# A nanobody against a Burkholderia protein-tyrosine-phosphatase

The nanobody covers a mostly helical patch, with a neighbouring loop, on a protein-tyrosine-phosphatase from Burkholderia. This surface mixes charged side chains with nonpolar and aromatic ones. Every structure and outcome here comes from computational prediction, and none from measurement.

Target sequence: MRRIIVVCTGNVCRSPAAQALLAHALPGRSIASAGTAAIGGMAVDPVMNALFAERGFDLSAHRARLIDDRASRWADLILVMETAHRHLIERTYPTTRGRVYRLTERYQTDVPDPYRRSRHVYDYATKLIELGVAHWAARIATFEPNLQQPSDTGADAPGHLQ

Starting nanobody: QLQLQESGPGLVKPSETLSLTCTVSGGSVSNILYEWGWIRQPPGKGLEWIGHILSGIPALYNPSLENRVTISVDTSKNQFSLKLSSVTAADTAVYYCARSDLATLDPYAYDYRGQGTLVTVSS

A model of the two together, with the target as the first chain:
Amino acid sequence: MRRIIVVCTGNVCRSPAAQALLAHALPGRSIASAGTAAIGGMAVDPVMNALFAERGFDLSAHRARLIDDRASRWADLILVMETAHRHLIERTYPTTRGRVYRLTERYQTDVPDPYRRSRHVYDYATKLIELGVAHWAARIATFEPNLQQPSDTGADAPGHLQ
Amino acid sequence: QLQLQESGPGLVKPSETLSLTCTVSGGSVSNILYEWGWIRQPPGKGLEWIGHILSGIPALYNPSLENRVTISVDTSKNQFSLKLSSVTAADTAVYYCARSDLATLDPYAYDYRGQGTLVTVSS
């Protein structure tokens, strides 16, 4: 697993946060994010950015992007927030079948959309995102340890999918 | 070799709080590759998951118990604990602490488990 894309609805809340955590946990991989209904160019939700600043992450450079066929083919692994995201991506991009999983698949649950909801919902979604990232990082490191070899050609995905 | 040992009172009165500690030896409770869990087996019944904790992240609980349960980690003692409030006779069970490999898709496939401790809820 070299190229990973994390997908939520708007690409301004859940997926930029998960992207930052995954990129930190997997420095030898290319981590991108996108949304199923994103408005291109939108910045990260201010509440989520503040929460992740407390965790040492600065999400302020992120700009929302809509998922498309190029992005779906670029990724070796597609991590989504909800079962509905998986169904939509697999239906729209059939070549993704078998490569789409929920971020929190291990816990058999969705990551709820915290956008414009109470701080409690943001905290709960953040806990789930942290747990899901920890699982996927451990799984990738355990079963594909050689992906961090320096033979990578430098393919880069953040915000500029080809 | 990793060992897990449960400790705590074996008898708890109804409406009080059940409190157990798991001491980890031969490994670290703060190892980010593992979750630490509590499970229980009521007499004559199957195993029931109570919750898991990854050090540094708030615990994830069985929804049926989440209003009464707290799991926490003490890294200085290399321990993790269970508190279950407002107990009734239905909480009488053998309680086990366990380790789950974070890389697996089945969080309930524990690779290590303690011997278990019986807690009886009785007046």
């Amino acid at each position: 697993m070299r190229r990973i894309i994390v997908v939520c609805t708007g690409n301004v809340c859940r997926s930029p946060a998960a992207q930052a955590l995954l990129a930190h946990a997997l420095p030898g991989r290319s981590i991108a994010s996108a949304g199923t209904a994103a408005i291109g160019g939108m910045a990260v939700d201010p509440v989520m950015n503040a929460l992740f600043a407390e965790r040492g992450f600065d999400l302020s450079a992120h700009r929302a992007r809509l998922i498309d066929d190029r992005a779906s083919r670029w990724a070796d692994l597609i991590l989504v927030m909800e079962t509905a995201h998986r169904h939509l991506i697999e239906r729209t991009y059939p070549t993704t079948r078998g490569r789409v999983y929920r971020l929190t698949e291990r816990y058999q649950t969705d990551v709820p959309d915290p956008y414009r909801r109470s701080r409690h919902v943001y905290d709960y979604a953040t806990k789930l995102i942290e747990l899901g990232v920890a699982h996927w990082a451990a799984r990738i490191a355990t079963f594909e340890p050689n992906l961090q070899q320096p033979s990578d050609t430098g393919a880069d995905a953040p915000g500029h999918l080809q | 070799q990793l060992q897990l040992q449960e400790s705590g009172p074996g008898l708890v009165k109804p409406s009080e709080t059940l409190s157990l500690t798991c001491t980890v030896s031969g490994g670290s409770v703060s190892n980010i590759l593992y979750e630490w869990g509590w499970i229980r087996q009521p007499p004559g019944k199957g195993l029931e998951w109570i919750g898991h904790i990854l050090s540094g992240i708030p615990a994830l609980y069985n929804p049926s118990l989440e209003n009464r349960v707290t799991i926490s980690v003490d890294t200085s003692k290399n321990q993790f604990s269970l508190k279950l409030s407002s107990v009734t006779a239905a909480d009488t069970a053998v309680y086990y602490c366990a380790r789950s490999d974070l890389a697996t898709l089945d969080p309930y496939a524990y690779d290590y488990r303690g011997q278990g401790t019986l807690v009886t809820v009785s007046s």

Numbering runs sequentially along each chain and follows no antibody scheme. At the start, the binder's CDR1 meets target loop residues Arg106 and Tyr107, CDR2 lies against helix residues Lys127, Glu130 and Leu131, and CDR3 reaches Arg106 and the helix from Ala134 to Arg139. Each mutant is built on the running best and compared with it.

Mutant 1. Pro58Ile/Asp101Glu is predicted to bind much more weakly than the start. In the starting binder, Pro58 in CDR2 rests on target Lys127, and Asp101 in CDR3 has a backbone hydrogen bond with target Arg106. The mutant cannot be placed reliably on the target, and the two effects cannot be separated.

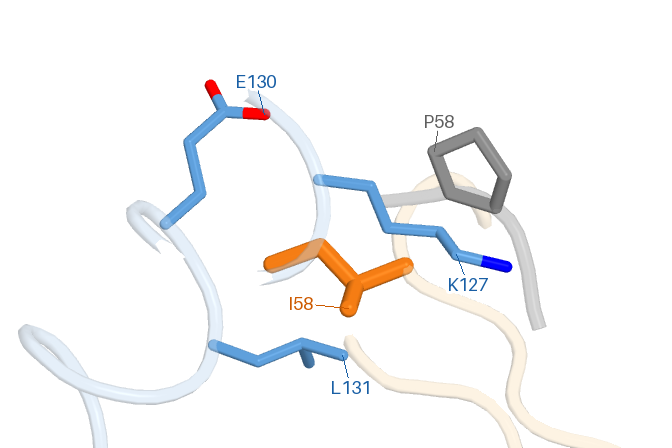
Pro58Ile is overlaid on the earlier pose near target Lys127, Glu130 and Leu131, with the old side chain gray, the new one orange and target residues blue. These views use one predicted model apiece and draw its polar contacts as dashes; only those that persist from model to model count as bonds in the text.

Mutant 2. Gly56Thr/Leu105Phe gives a predicted gain and becomes the running best. In CDR3, Leu105 touches only target Arg139, whereas phenylalanine also reaches Glu105, His135 and Trp136. Binder Leu60 picks up target Leu131, while position 56 in CDR2 has no lasting contact either way. The broader ring plausibly helps, but neither replacement is tested alone.

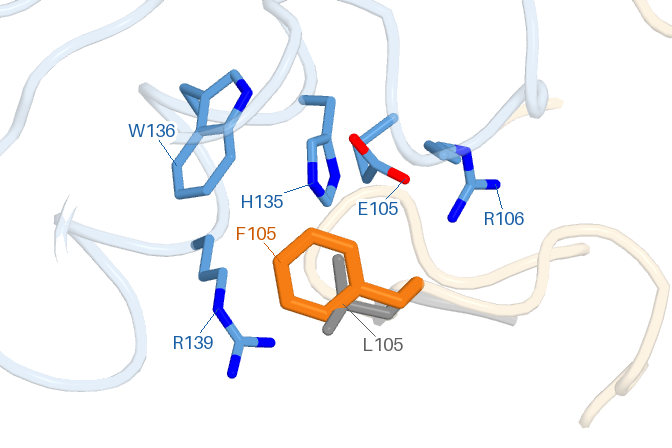
Leu105Phe is shown with target Glu105, His135, Trp136 and Arg139.

Mutant 3. Ala103Asp brings a large predicted loss, leaving no dependable pose. This CDR3 alanine sits against target Ala138 and Arg139, with a backbone hydrogen bond to the arginine. An acid might seem suited to that neighbour, but the site may lack room for a carboxylate and its surrounding water.

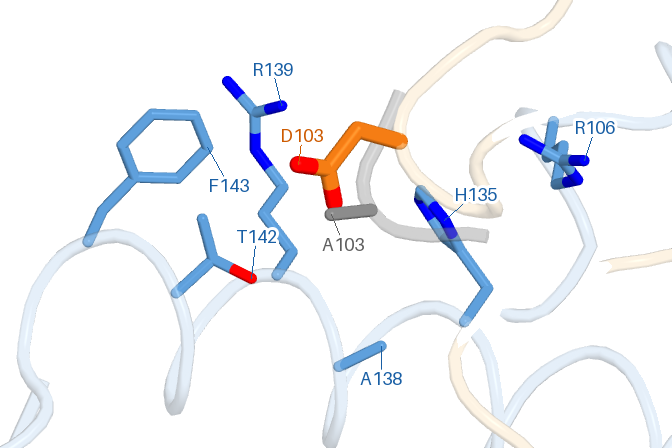
Ala103Asp is overlaid on the earlier pose beside target Ala138, Arg139 and Thr142.

Mutant 4. With Leu60Gln/Pro107Ala, predicted binding is far weaker. Leu60 in CDR2 covers target Tyr107 and Leu131, and Pro107 in CDR3 leans on target Arg106. The mutant's placement is uncertain, perhaps through lost nonpolar packing, a looser CDR3, or both.

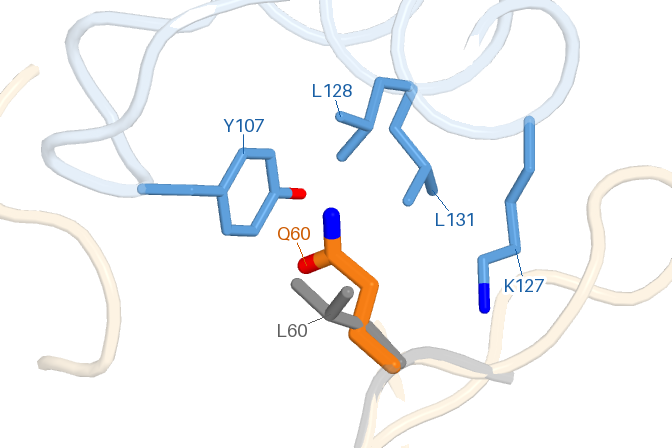
Leu60Gln appears on the earlier pose near target Tyr107, Lys127 and Leu131.

Mutant 5. Pro58Val is predicted to bind more tightly and is carried forward. The CDR2 proline by now only grazes target Lys127, while valine packs against both Lys127 and Leu131, suggesting that its branched side chain fits the helix better. Binder Trp49, His52 and Pro107 gain contacts with target Tyr107, although binder Ile57 and Leu102 lose some packing.

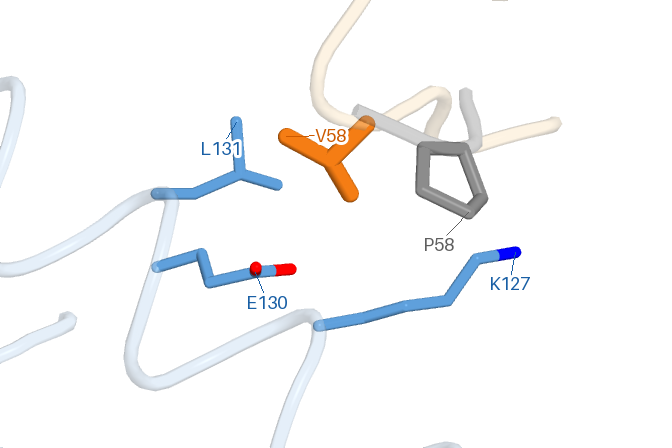
Pro58Val is shown with target Lys127, Glu130 and Leu131.

Mutant 6. Pro107Met/Tyr108Phe leaves predicted binding about the same and is not kept. In CDR3, methionine preserves the proline's contacts with target Arg106 and Tyr107, while Phe108 gives up its predecessor's contact with Tyr107. The pose shifts: binder Trp49 and His52 leave target Tyr107, but binder Leu102 gains packing and Thr104 hydrogen-bonds to target Arg106. These changes may cancel.

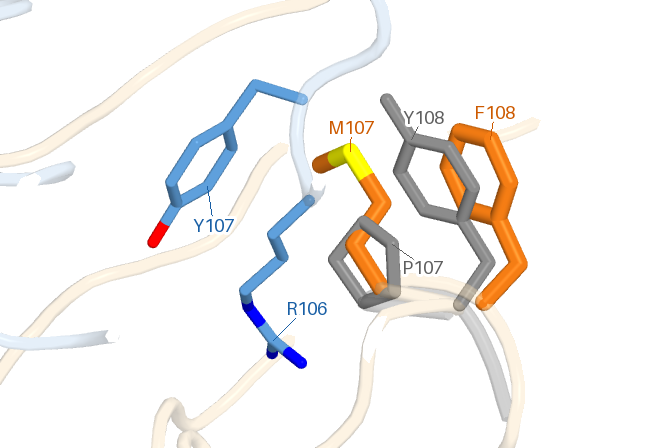
Pro107Met/Tyr108Phe is drawn beside target Arg106 and Tyr107.

Mutant 7. Ile32Leu makes little predicted difference, so the running best stands. The pose moves, but neither side chain at this CDR1 position touches the target consistently, which fits a neutral exchange of similar residues.

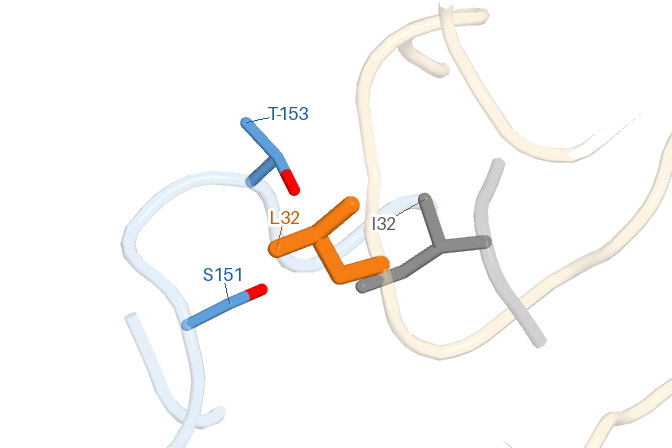
Ile32Leu is shown with target Ser151 and Thr153.

Mutant 8. Ile57Gly yields a predicted gain and joins the running best. The CDR2 isoleucine only brushes target Glu130, and glycine has no stable contact. As the binder repositions, its Leu54 reaches target Ala134, Val58 reaches Glu130 and Thr104 hydrogen-bonds to Arg106, at the cost of some contacts with target Tyr107 and Ala138. The benefit is probably indirect, with a small, flexible residue letting its neighbours settle.

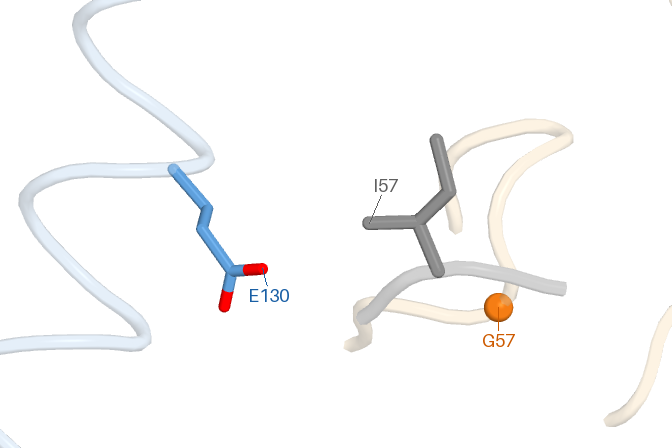
Ile57Gly is drawn near target Glu130.

Mutant 9. For Glu35Gln/Asp101Phe, the predicted loss is large, and no reliable pose emerges. Glu35 in CDR1 forms a salt bridge with target Arg106 and both hydrogen-bonds to and packs against Tyr107. Binder Asp101 has its backbone bond to the same arginine. Removing two acids near a positive charge could be costly, though either replacement might dominate.

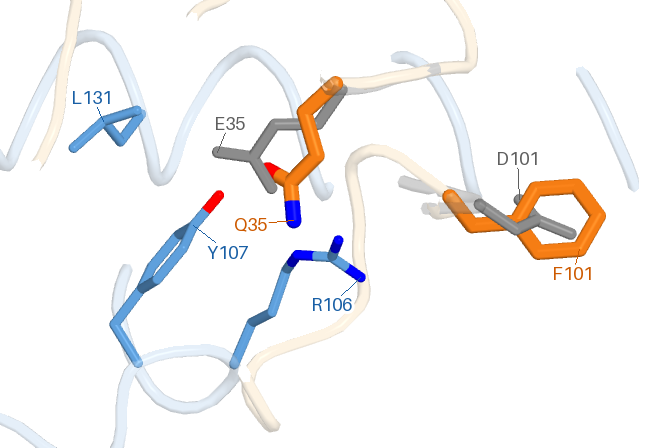
Glu35Gln/Asp101Phe is overlaid on the earlier pose near target Arg106, Tyr107 and Leu131.

Mutant 10. Phe105Gln is predicted to bind about as tightly as the running best, which keeps phenylalanine. The ring's packing against target His135, Trp136 and Arg139 gives way to a hydrogen bond with His135. Binder Trp49 and His52 regain target Tyr107, while binder Ala103 loses target Arg139. An aromatic ring therefore seems dispensable here.

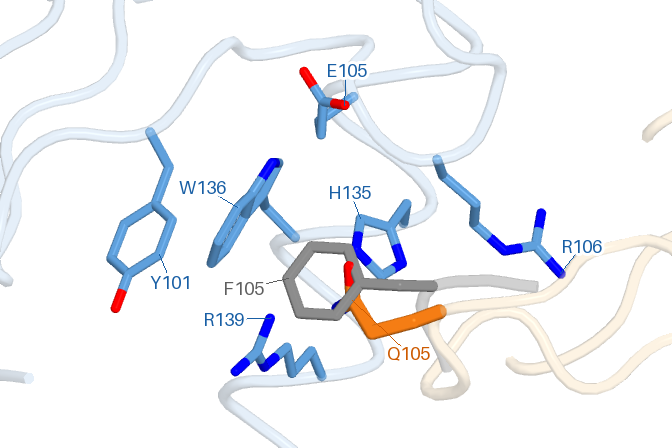
Phe105Gln is shown with target His135, Trp136 and Arg139.

Mutant 11. Leu102Asp is predicted to bind far more weakly. The CDR3 leucine lies against target Ala134 and His135, with a backbone hydrogen bond to the histidine. Aspartate yields no convincing complex, probably because it puts a charge where nonpolar packing is needed.

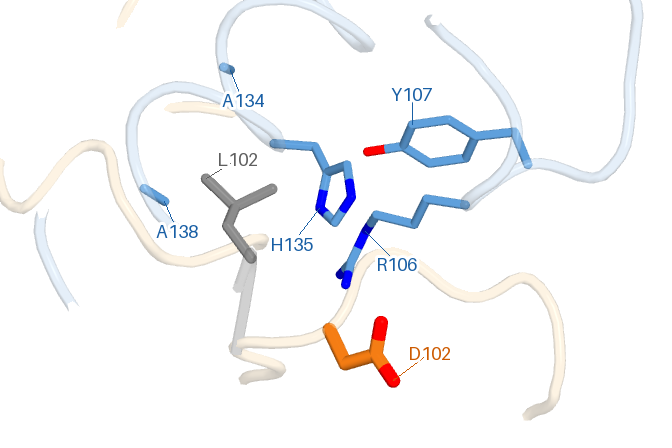
Leu102Asp appears on the earlier pose beside target Ala134, His135 and Ala138.

Mutant 12. Glu35Val produces a large predicted loss, with no trustworthy pose. Short and nonpolar, valine can supply neither the salt bridge to target Arg106 nor the hydrogen bond to Tyr107. This single replacement indicates that binder Glu35 matters in its own right.

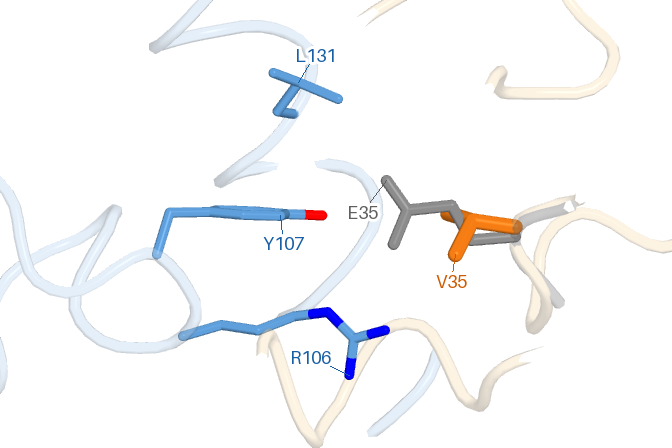
Glu35Val is overlaid on the earlier pose beside target Arg106 and Tyr107.

Mutant 13. Glu35Met is also predicted to bind much more weakly, and its placement is unresolved. Methionine has roughly the reach of glutamate, so length alone seems insufficient. Target Arg106 and Tyr107 probably need the carboxylate.

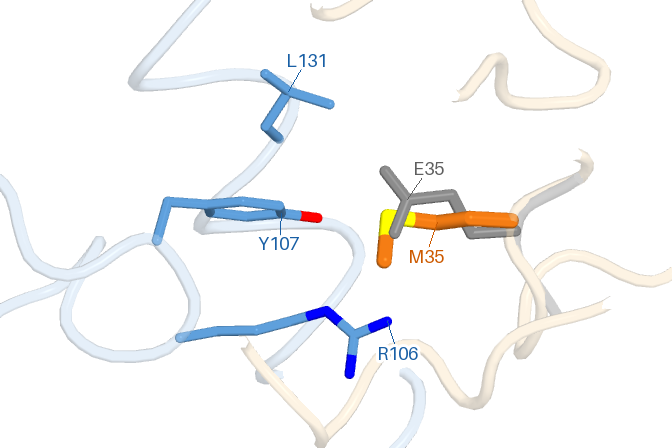
Glu35Met appears on the earlier pose with target Arg106 and Tyr107.

Mutant 14. Leu102Trp/Ala103Leu causes a steep predicted loss. In the running best, these CDR3 neighbours fit against target Ala134, His135, Arg139 and Thr142. The mutant has no dependable pose. Enlarging both may crowd the helix and disrupt the backbone hydrogen bonds, but the share of each is unknown.

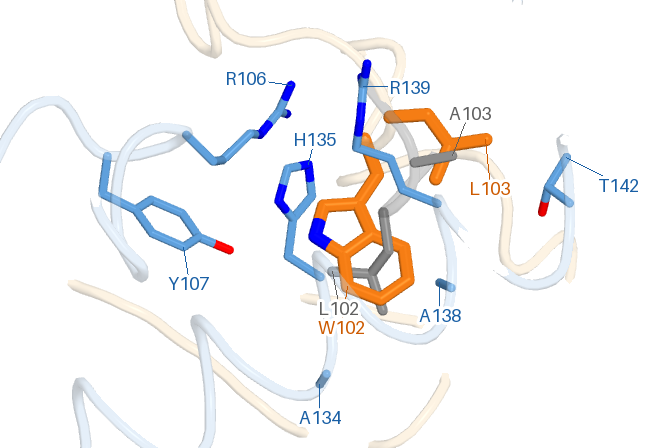
Leu102Trp/Ala103Leu is shown with target Ala134, His135, Arg139 and Thr142.

Mutant 15. Ser100Asp is predicted to bind more weakly. In CDR3, the serine's hydrogen bond to target Arg106 becomes a salt bridge, but binder Thr104 loses a hydrogen bond to that arginine, and binder Glu35 stops packing against target Tyr107. An added charge pair can apparently cost more than it supplies when it disturbs an existing network.

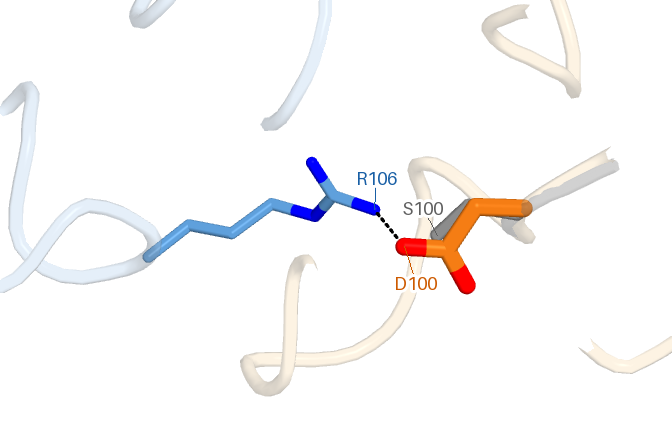
Ser100Asp is drawn beside target Arg106.

Mutant 16. Ser100Tyr/Phe105Asp results in a predicted loss. Tyrosine drops the hydrogen bond to target Arg106, and aspartate trades the ring's packing for a salt bridge with target Arg139. Binder Glu35 also loses target Tyr107, and binder Leu60 loses target Leu131. The new bridge seems not to compensate, though neither replacement can be singled out.

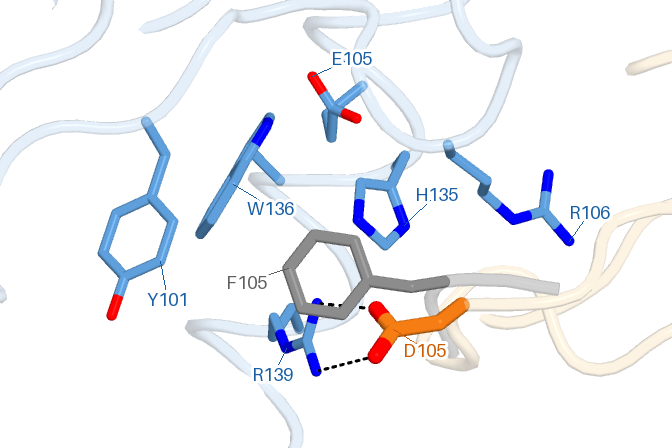
Phe105Asp is shown with target His135, Trp136 and Arg139.

The overall best is mutant 8, which carries Gly56Thr/Ile57Gly/Pro58Val/Leu105Phe. It is predicted to bind much more tightly than the start, and its interface is modelled with confidence.

Final nanobody: QLQLQESGPGLVKPSETLSLTCTVSGGSVSNILYEWGWIRQPPGKGLEWIGHILSTGVALYNPSLENRVTISVDTSKNQFSLKLSSVTAADTAVYYCARSDLATFDPYAYDYRGQGTLVTVSS

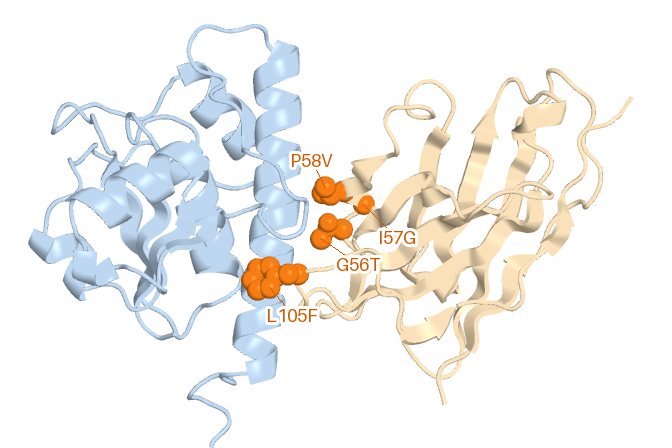
The final complex has the target in pale blue and the binder in pale orange, with side chains that differ from the start as orange spheres.

Against this target, the predictions favor a polar network around its Arg106 and Tyr107, supplied by the binder's glutamate at 35 and serine at 100, with further hydrogen bonds from Asp101 and Thr104. Along the helix, they favor modestly sized nonpolar side chains: binder Leu54, Val58 and Leu60 around target Leu131, and binder Leu102 and Ala103 between target Ala134 and Thr142. Binder position 57 does better with glycine than isoleucine, and position 105 accepts either phenylalanine or glutamine.

The predictions argue against nonpolar residues at binder position 35, aspartate at 100, 102 or 103, and enlarging 102 and 103 together. A nearby target arginine is not reason enough to add an acid.